Designing an antibody against AlmF

How does an antibody grip a surface where exposed hydrophobic side chains lie beside acidic ones? It has to cover the first kind while leaving the second with water or a polar partner. That is the problem at this largely helical site on AlmF, the glycine carrier protein of a lipid A modification system in Gammaproteobacteria.

Target sequence: MKQAIENILIERLQTSIEGISSILTNKFFDEFDSFSFIDIVAKVESQFSAQINLFDMPLTMESSVNEVIDWLVSEVGE

Starting antibody Fv: VH: QVQLQESGPGLVKPSETLSLTCTVSGYSITSSYEWNWIRQPFGKGLEWMGYITSKGRTKFNPSLKNRVTISRDTSKNQFSLKLSSVTAADTAVYYCARFGPLPGLAYWGQGTTVTVSS VL: DIQMTQSPSSLSASVGDRVTITCRASQDIYKYLNWYQQKPGKAPKLLIYYASSLESGVPSRFSGSGSGTDYTFTISSLQPEDIATYFCQQYFSIPVTFGGGTKLEIK

Backbone model:
Amino acid sequence: MKQAIENILIERLQTSIEGISSILTNKFFDEFDSFSFIDIVAKVESQFSAQINLFDMPLTMESSVNEVIDWLVSEVGE
Amino acid sequence: QVQLQESGPGLVKPSETLSLTCTVSGYSITSSYEWNWIRQPFGKGLEWMGYITSKGRTKFNPSLKNRVTISRDTSKNQFSLKLSSVTAADTAVYYCARFGPLPGLAYWGQGTTVTVSS
Amino acid sequence: DIQMTQSPSSLSASVGDRVTITCRASQDIYKYLNWYQQKPGKAPKLLIYYASSLESGVPSRFSGSGSGTDYTFTISSLQPEDIATYFCQQYFSIPVTFGGGTKLEIK
């Protein structure tokens, strides 16, 4: 599940598993713009047949890449 | 508390470059969010022109891509629009605005009117 | 590009009426849709974001609903100060696109 979400990010950045690992502690919104975030959420919803409630998300504009990934994992039920 | 304010000449001659600056207070343009230019011809709809990100990357509306430049001066917390080769069709109210994933375009400047006329 | 088709283009109603405005997207926008109020000579003001969420300080008579391609904005009981043009706006993808607007007048 976490790997499947990471693969969405890898494709979005056109990078590798190593590339994602190197940025996990970086601010998510330094690496991805708001439109990338919205697209990633939509792809996770589609791939996992999930509904993600953005209004209750624990994330801020300062959240790390890893915090966004962990949140998405929690939203899809694992 | 976050405020955006447009400034620049209100009159521009055809074929010249329109240049506007947005001054931001209450938030650093290098921290997060996308910093946008949006225009509205009188009595017409809104057109998104493009943005610059907190990291300095830009995206533009494909319909305007060849004529639009967006830049920033981080020391003054400002970002700027240049629109080249203007015509009367570029006469509009120009807004700057902050975009985020929620709630989108919540913070707008008051707008500045630019008239293209000889 | 995602086209936003807004209707009606103009609307006249009485104080106390329920007002409904619709927007249709040319593709699924996954509720990434905002509603704005614009008074003459002013910047747009965000009223509703993410299709149905009320922005802070906005009166509860304003509401939004919808999903997929079809979205609705409602004023439950029209007030005199609601004279304005109303716009929908998708923010699912760039270029960001707006509906053509609905000019609302009070009889």
């Amino acid at each position: 599940m976490k790997q499947a979400i990471e693969n969405i990010l890898i494709e979005r950045l056109q990078t590798s598993i190593e590339g994602i690992s190197s940025i996990l502690t970086n601010k998510f919104f330094d690496e991805f713009d708001s439109f990338s975030f919205i697209d990633i959420v939509a792809k996770v919803e589609s791939q996992f047949s999930a509904q993600i409630n953005l209004f209750d998300m624990p994330l801020t504009m300062e959240s790390s890449v890893n915090e966004v990934i962990d949140w998405l994992v929690s939203e899809v039920g694992e | 508390q976050v405020q955006l304010q447009e400034s620049g000449p209100g009159l521009v001659k055809p074929s010249e470059t329109l240049s506007l600056t947005c001054t931001v207070s209450g938030y650093s343009i290098t921290s997060s969010y996308e910093w946008n230019w949006i225009r509205q011809p009188f009595g017409k709809g809104l057109e998104w022109m493009g943005y610059i990100t907190s990291k300095g990357r830009t995206k533009f509306n494909p319909s305007l891509k060849n004529r639009v430049t967006i830049s920033r001066d981080t020391s003054k917390n400002q970002f700027s629009l240049k629109l080249s080769s203007v015509t009367a069709a570029d006469t509009a109210v120009y807004y700057c605005a902050r975009f985020g994933p929620l709630p989108g375009l919540a913070y707008w400047g008051q707008g500045t009117t630019v008239t293209v006329s000889s | 590009d995602i086209q936003m088709t807004q209707s009606p283009s103009s609307l006249s109603a009485s104080v106390g009426d329920r007002v409904t405005i619709t927007c249709r997207a040319s593709q699924d926008i996954y509720k990434y849709l905002n509603w704005y109020q614009q008074k003459p000579g002013k910047a747009p003001k965000l009223l509703i974001y993410y299709a149905s969420s009320l922005e802070s300080g906005v009166p509860s008579r304003f509401s939004g609903s919808g999903s997929g391609t079809d979205y609705t904005f409602t004023i439950s009981s029209l007030q005199p100060e609601d004279i304005a043009t109303y716009f929908c706006q998708q923010y699912f993808s760039i270029p960001v696109t707006f509906g053509g607007g609905t000019k609302l007048e009070i009889k």

All structures and binding effects here are computed, not measured. Numbering is sequential along each chain; antibody residues are marked heavy or light, and all others belong to AlmF.

What happens with light L33F/I94P? Predicted binding is stronger, and this mutant becomes the running best. Light Pro94 rests against Phe35 as the isoleucine did, while light position 33 makes no lasting target contact either way. Heavy Lys59 loses its salt bridge to Asp33. These contacts do not explain the gain, and neither substitution can be credited alone.

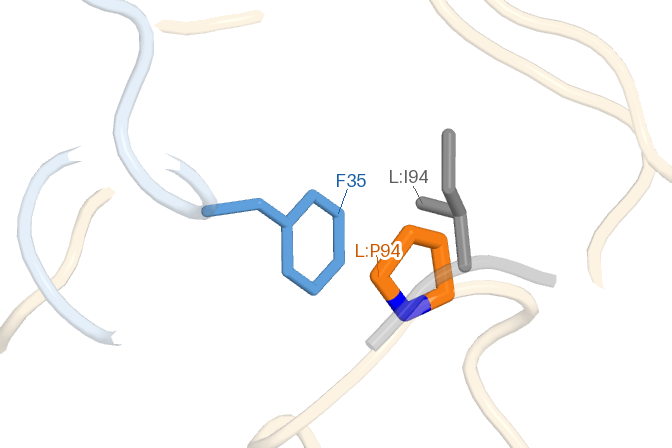
Light I94P beside Phe35, with the old side chain gray, the new one orange and the target's residues blue. These views use one predicted model apiece and draw its polar contacts as dashes; the text counts only contacts that most of the models share.

How does heavy S54D with light Y49L fare? Predicted binding is much weaker. Light Tyr49, a framework residue, lay against Phe55, and heavy Ser54 grazed Phe29 and Asp30. The mutant cannot be placed reliably on the target, so a lost aromatic contact and repulsion from Asp30 are only possibilities.

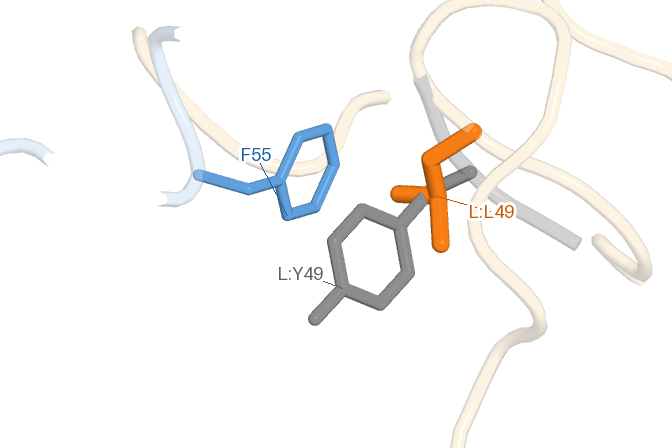
Light Y49L beside Phe55.

What about light Y32E/S53Y/P94W? It is predicted to bind more weakly. Light Tyr32 covered Ile38 and Leu54, but glutamate reaches only Ile38. The new rings at light 53 and 94 keep contact with Phe55 and Phe35 respectively; heavy Trp48 joins in on Phe35, and heavy Pro101 leaves Ser34. Trading a ring for a charge beside hydrophobic residues is one plausible cost.

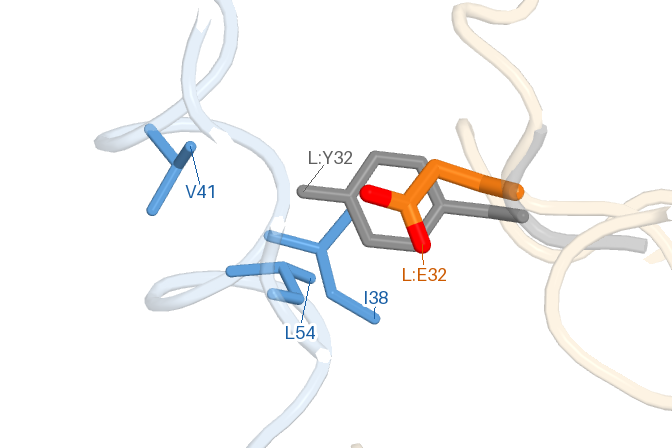
Light Y32E with Ile38, Val41 and Leu54.

What does heavy S32G do? It is predicted to diminish binding. This CDR-H1 serine lay against Met61 and hydrogen-bonded to its backbone, whereas glycine has no hydroxyl and scarcely reaches it. That probably contributes, although contacts also shift elsewhere: heavy Leu102 gains Phe55 and light Tyr50 loses Leu54.

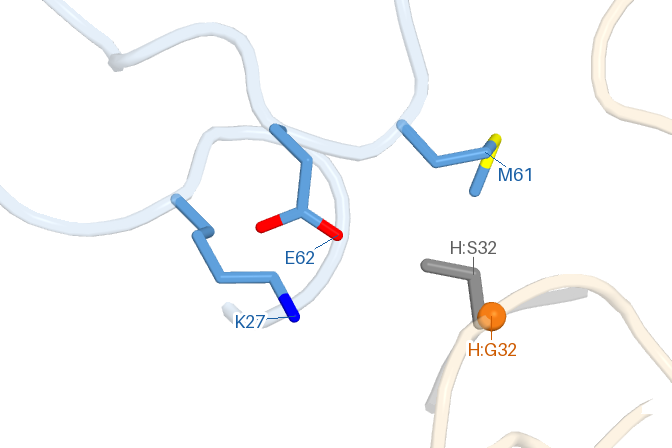
Heavy S32G with Lys27, Met61 and Glu62.

And the same exchange in CDR-L2, light S53G? Predicted binding is improved, and the substitution is kept. Glycine gives up most of the serine's contact with Phe55, but light Tyr50 now settles against that ring. Removing a small side chain may let an aromatic neighbor make a better contact.

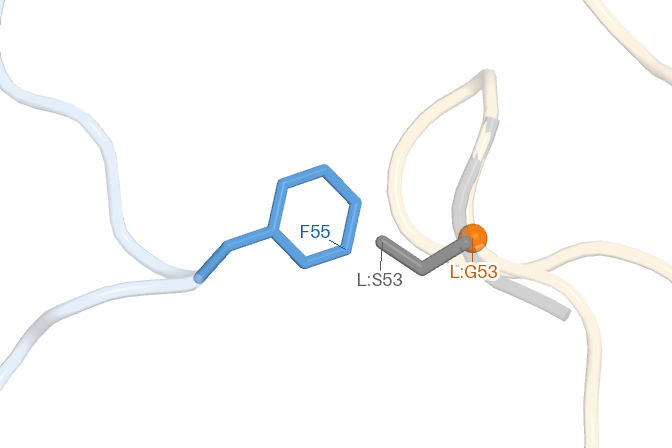
Light S53G beside Phe55.

Suppose that loop takes light Y50R/G53D? Predicted binding is sharply reduced. Light Tyr50 covered Leu54 and Phe55, while arginine only brushes Glu45, Ile52 and Leu54. The aspartate, like the glycine, hardly meets Phe55. Two charged side chains seem a poor match for this hydrophobic patch.

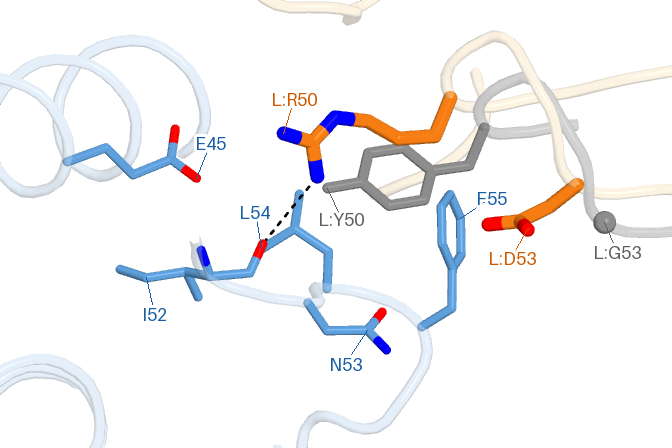
Light Y50R/G53D with Glu45, Ile52, Leu54 and Phe55.

How about heavy G100D, in CDR-H3? Predicted binding is essentially unchanged, so the running best stands. Both residues merely skim Ser34. Heavy Ser32 loses its hydrogen bond to Met61, heavy Pro101 loses Phe37, and heavy Glu34 sits near the like charge of Asp33. These shifts look unfavorable and leave the neutral result unexplained.

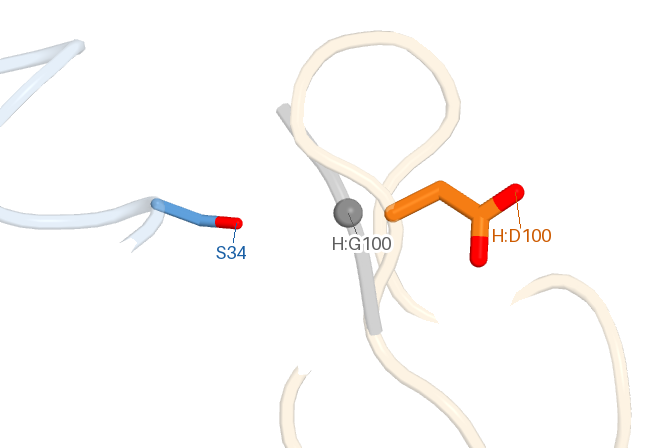
Heavy G100D beside Ser34.

What comes of heavy K59Y? The mutant is predicted to bind more weakly. This CDR-H2 lysine only grazed Asp33, and tyrosine finds no lasting contact. Heavy Glu34 also loses its packing with Asp33, as does light Phe92 with Ala42. A positive charge near Asp33 may help even without a salt bridge.

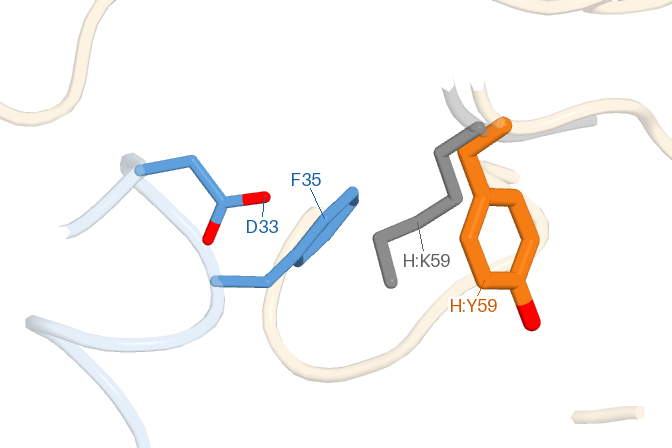
Heavy K59Y with Asp33 and Phe35.

What if heavy Y33R/P101S comes with light Y91W? Predicted binding is far weaker. Heavy Pro101 nestled among Phe29, Ser34, Phe37 and Met61, and serine holds none of them. Heavy Arg33 retains Met61 and light Trp91 retains Ile38. Heavy Pro103 gains Ser34, but heavy Phe99 loses Phe35 and heavy Ser31 its backbone hydrogen bond to Lys27. Losing the proline's fit is a likely cause, though it is not tested alone.

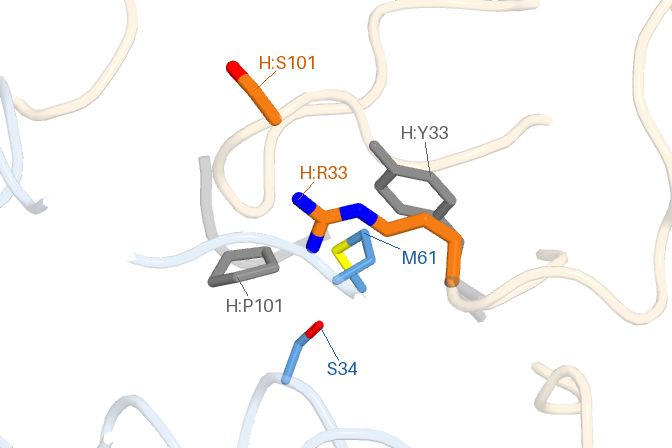
Heavy Y33R/P101S with Ser34 and Met61, the old binder laid onto the new pose.

Where does heavy K55S with light P94V lead? To reduced predicted binding. Heavy Lys55 lay against Asp30, which serine hardly reaches, while valine keeps the proline's contact with Phe35. The cost could lie in the lost lysine contact or in a less rigid CDR-L3.

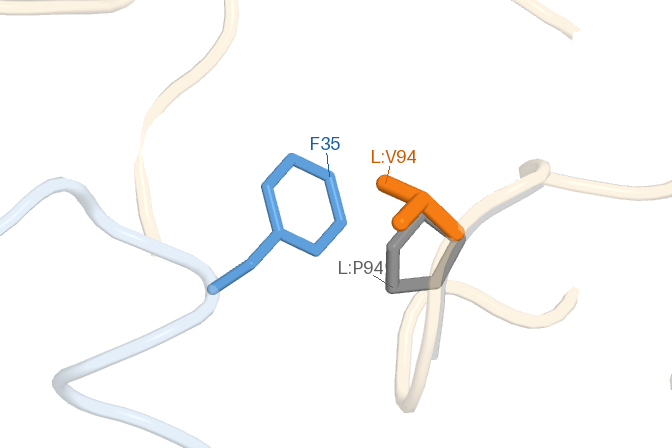
Light P94V beside Phe35.

What would you expect from heavy S32G/K55A/P103E? It is predicted to boost binding and becomes the running best. Heavy Gly32 loses the hydrogen bond to Met61, heavy Ala55 scarcely meets Asp30, and heavy position 103 has no lasting target contact before or after. The contacts offer no explanation. Since heavy S32G alone was unfavorable earlier, its accompanying substitutions or the changed background presumably matter.

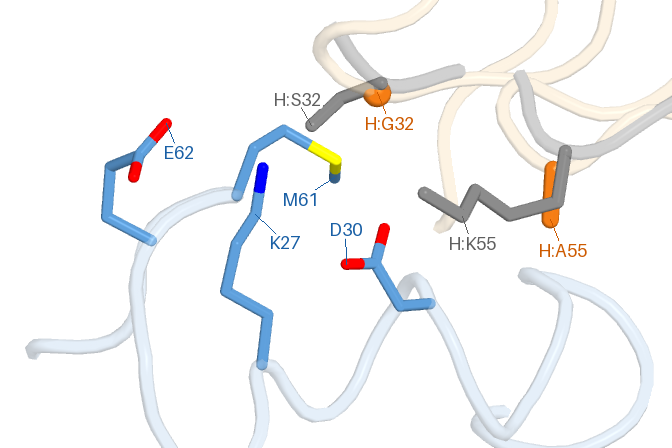
Heavy S32G/K55A with Lys27, Asp30, Met61 and Glu62.

How does light S52P/F92Y compare? Predicted binding stays about level, and neither is kept. Light Pro52 leans more fully on Phe55 than serine did, and light Tyr92 covers Ile38 and Ala42 as phenylalanine did, suggesting that either ring serves.

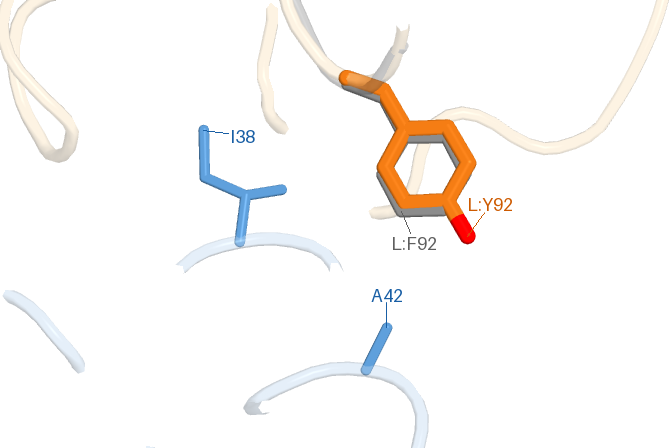
Light F92Y with Ile38 and Ala42.

And light V96P, in CDR-L3? Predicted binding is about the same, so valine stays. Both small nonpolar side chains rest against Phe35, apparently doing the same job.

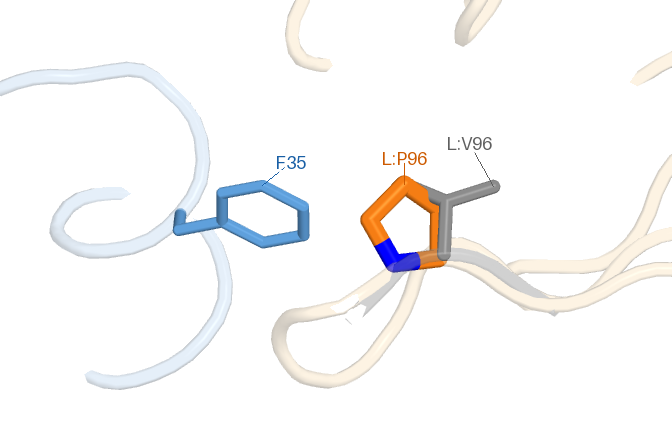
Light V96P beside Phe35.

What follows from light Y91M? It leaves predicted binding little changed and is not carried forward. Tyrosine pressed against Ile38, whereas methionine only brushes it and Phe35. Heavy Ala55 gains contact with Asp30, which may compensate.

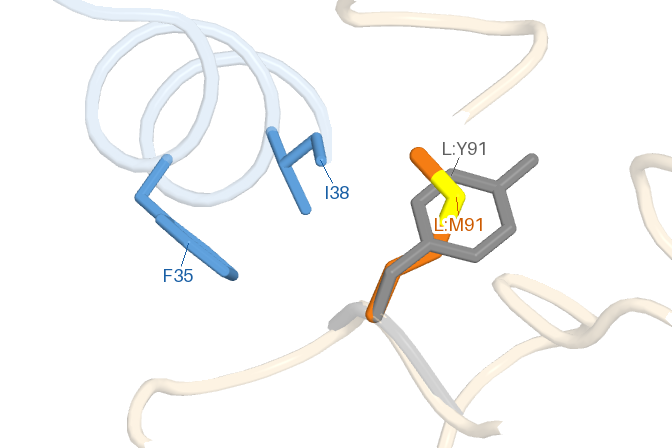
Light Y91M with Phe35 and Ile38.

What of heavy Y27D/E34H with light S93I? The mutant is predicted to bind much more weakly. Heavy Glu34 hydrogen-bonded to both the backbone and the side chain of Ser34; histidine keeps only the backbone bond, though it adds contact with Phe35. Heavy Tyr51 loses its hydrogen bond to Asp33. Heavy position 27 loses a faint contact with Met61, and light 93 still only grazes Phe35. Damage to the polar network is a reasonable inference, but no substitution is isolated.

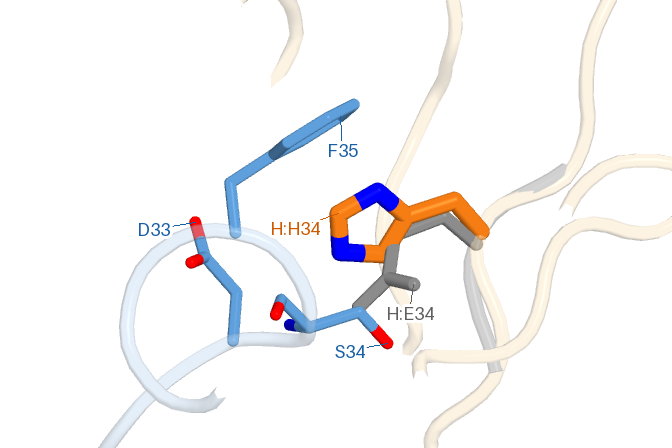
Heavy E34H with Asp33, Ser34 and Phe35.

The best design overall carries heavy S32G/K55A/P103E and light L33F/S53G/I94P. Its interface is confidently modelled, and it is predicted to bind far more tightly than the start.

Final design: VH: QVQLQESGPGLVKPSETLSLTCTVSGYSITSGYEWNWIRQPFGKGLEWMGYITSAGRTKFNPSLKNRVTISRDTSKNQFSLKLSSVTAADTAVYYCARFGPLEGLAYWGQGTTVTVSS VL: DIQMTQSPSSLSASVGDRVTITCRASQDIYKYFNWYQQKPGKAPKLLIYYASGLESGVPSRFSGSGSGTDYTFTISSLQPEDIATYFCQQYFSPPVTFGGGTKLEIK

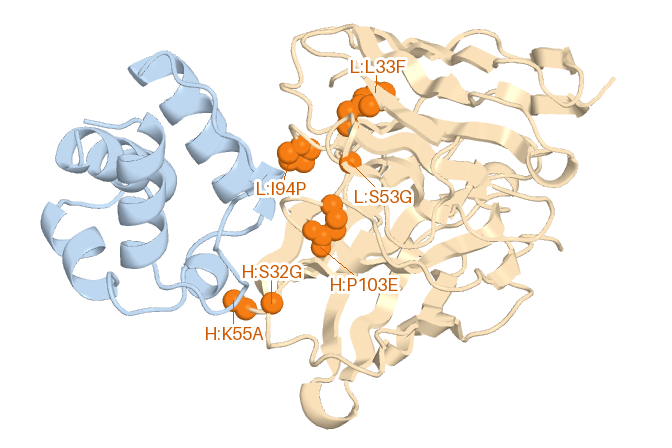
The final complex, with AlmF pale blue, the antibody pale orange and side chains that differ from the start as orange spheres.

So what does AlmF want from a binder? The predictions favor aromatic cover for Ile38, Ala42, Leu54 and Phe55, supplied by light Tyr32, Tyr49, Tyr50 and a ring at light 92, with glycine at light 53. They favor heavy Phe99 and compact nonpolar residues around Phe35, namely proline at light 94 and valine or proline at light 96, along with heavy Pro101 against Phe29, Phe37 and Met61. At the polar stretch they favor hydrogen bonds from heavy Glu34 to Ser34, heavy Tyr51 to Asp33 and heavy Arg57 to the Asp30 backbone, with heavy Lys59 nearby. Judging from combined substitutions, avoid replacing the light chain's contact rings with charges, putting a small polar residue at heavy 101, or disturbing the hydrogen bonds to Asp33 and Ser34.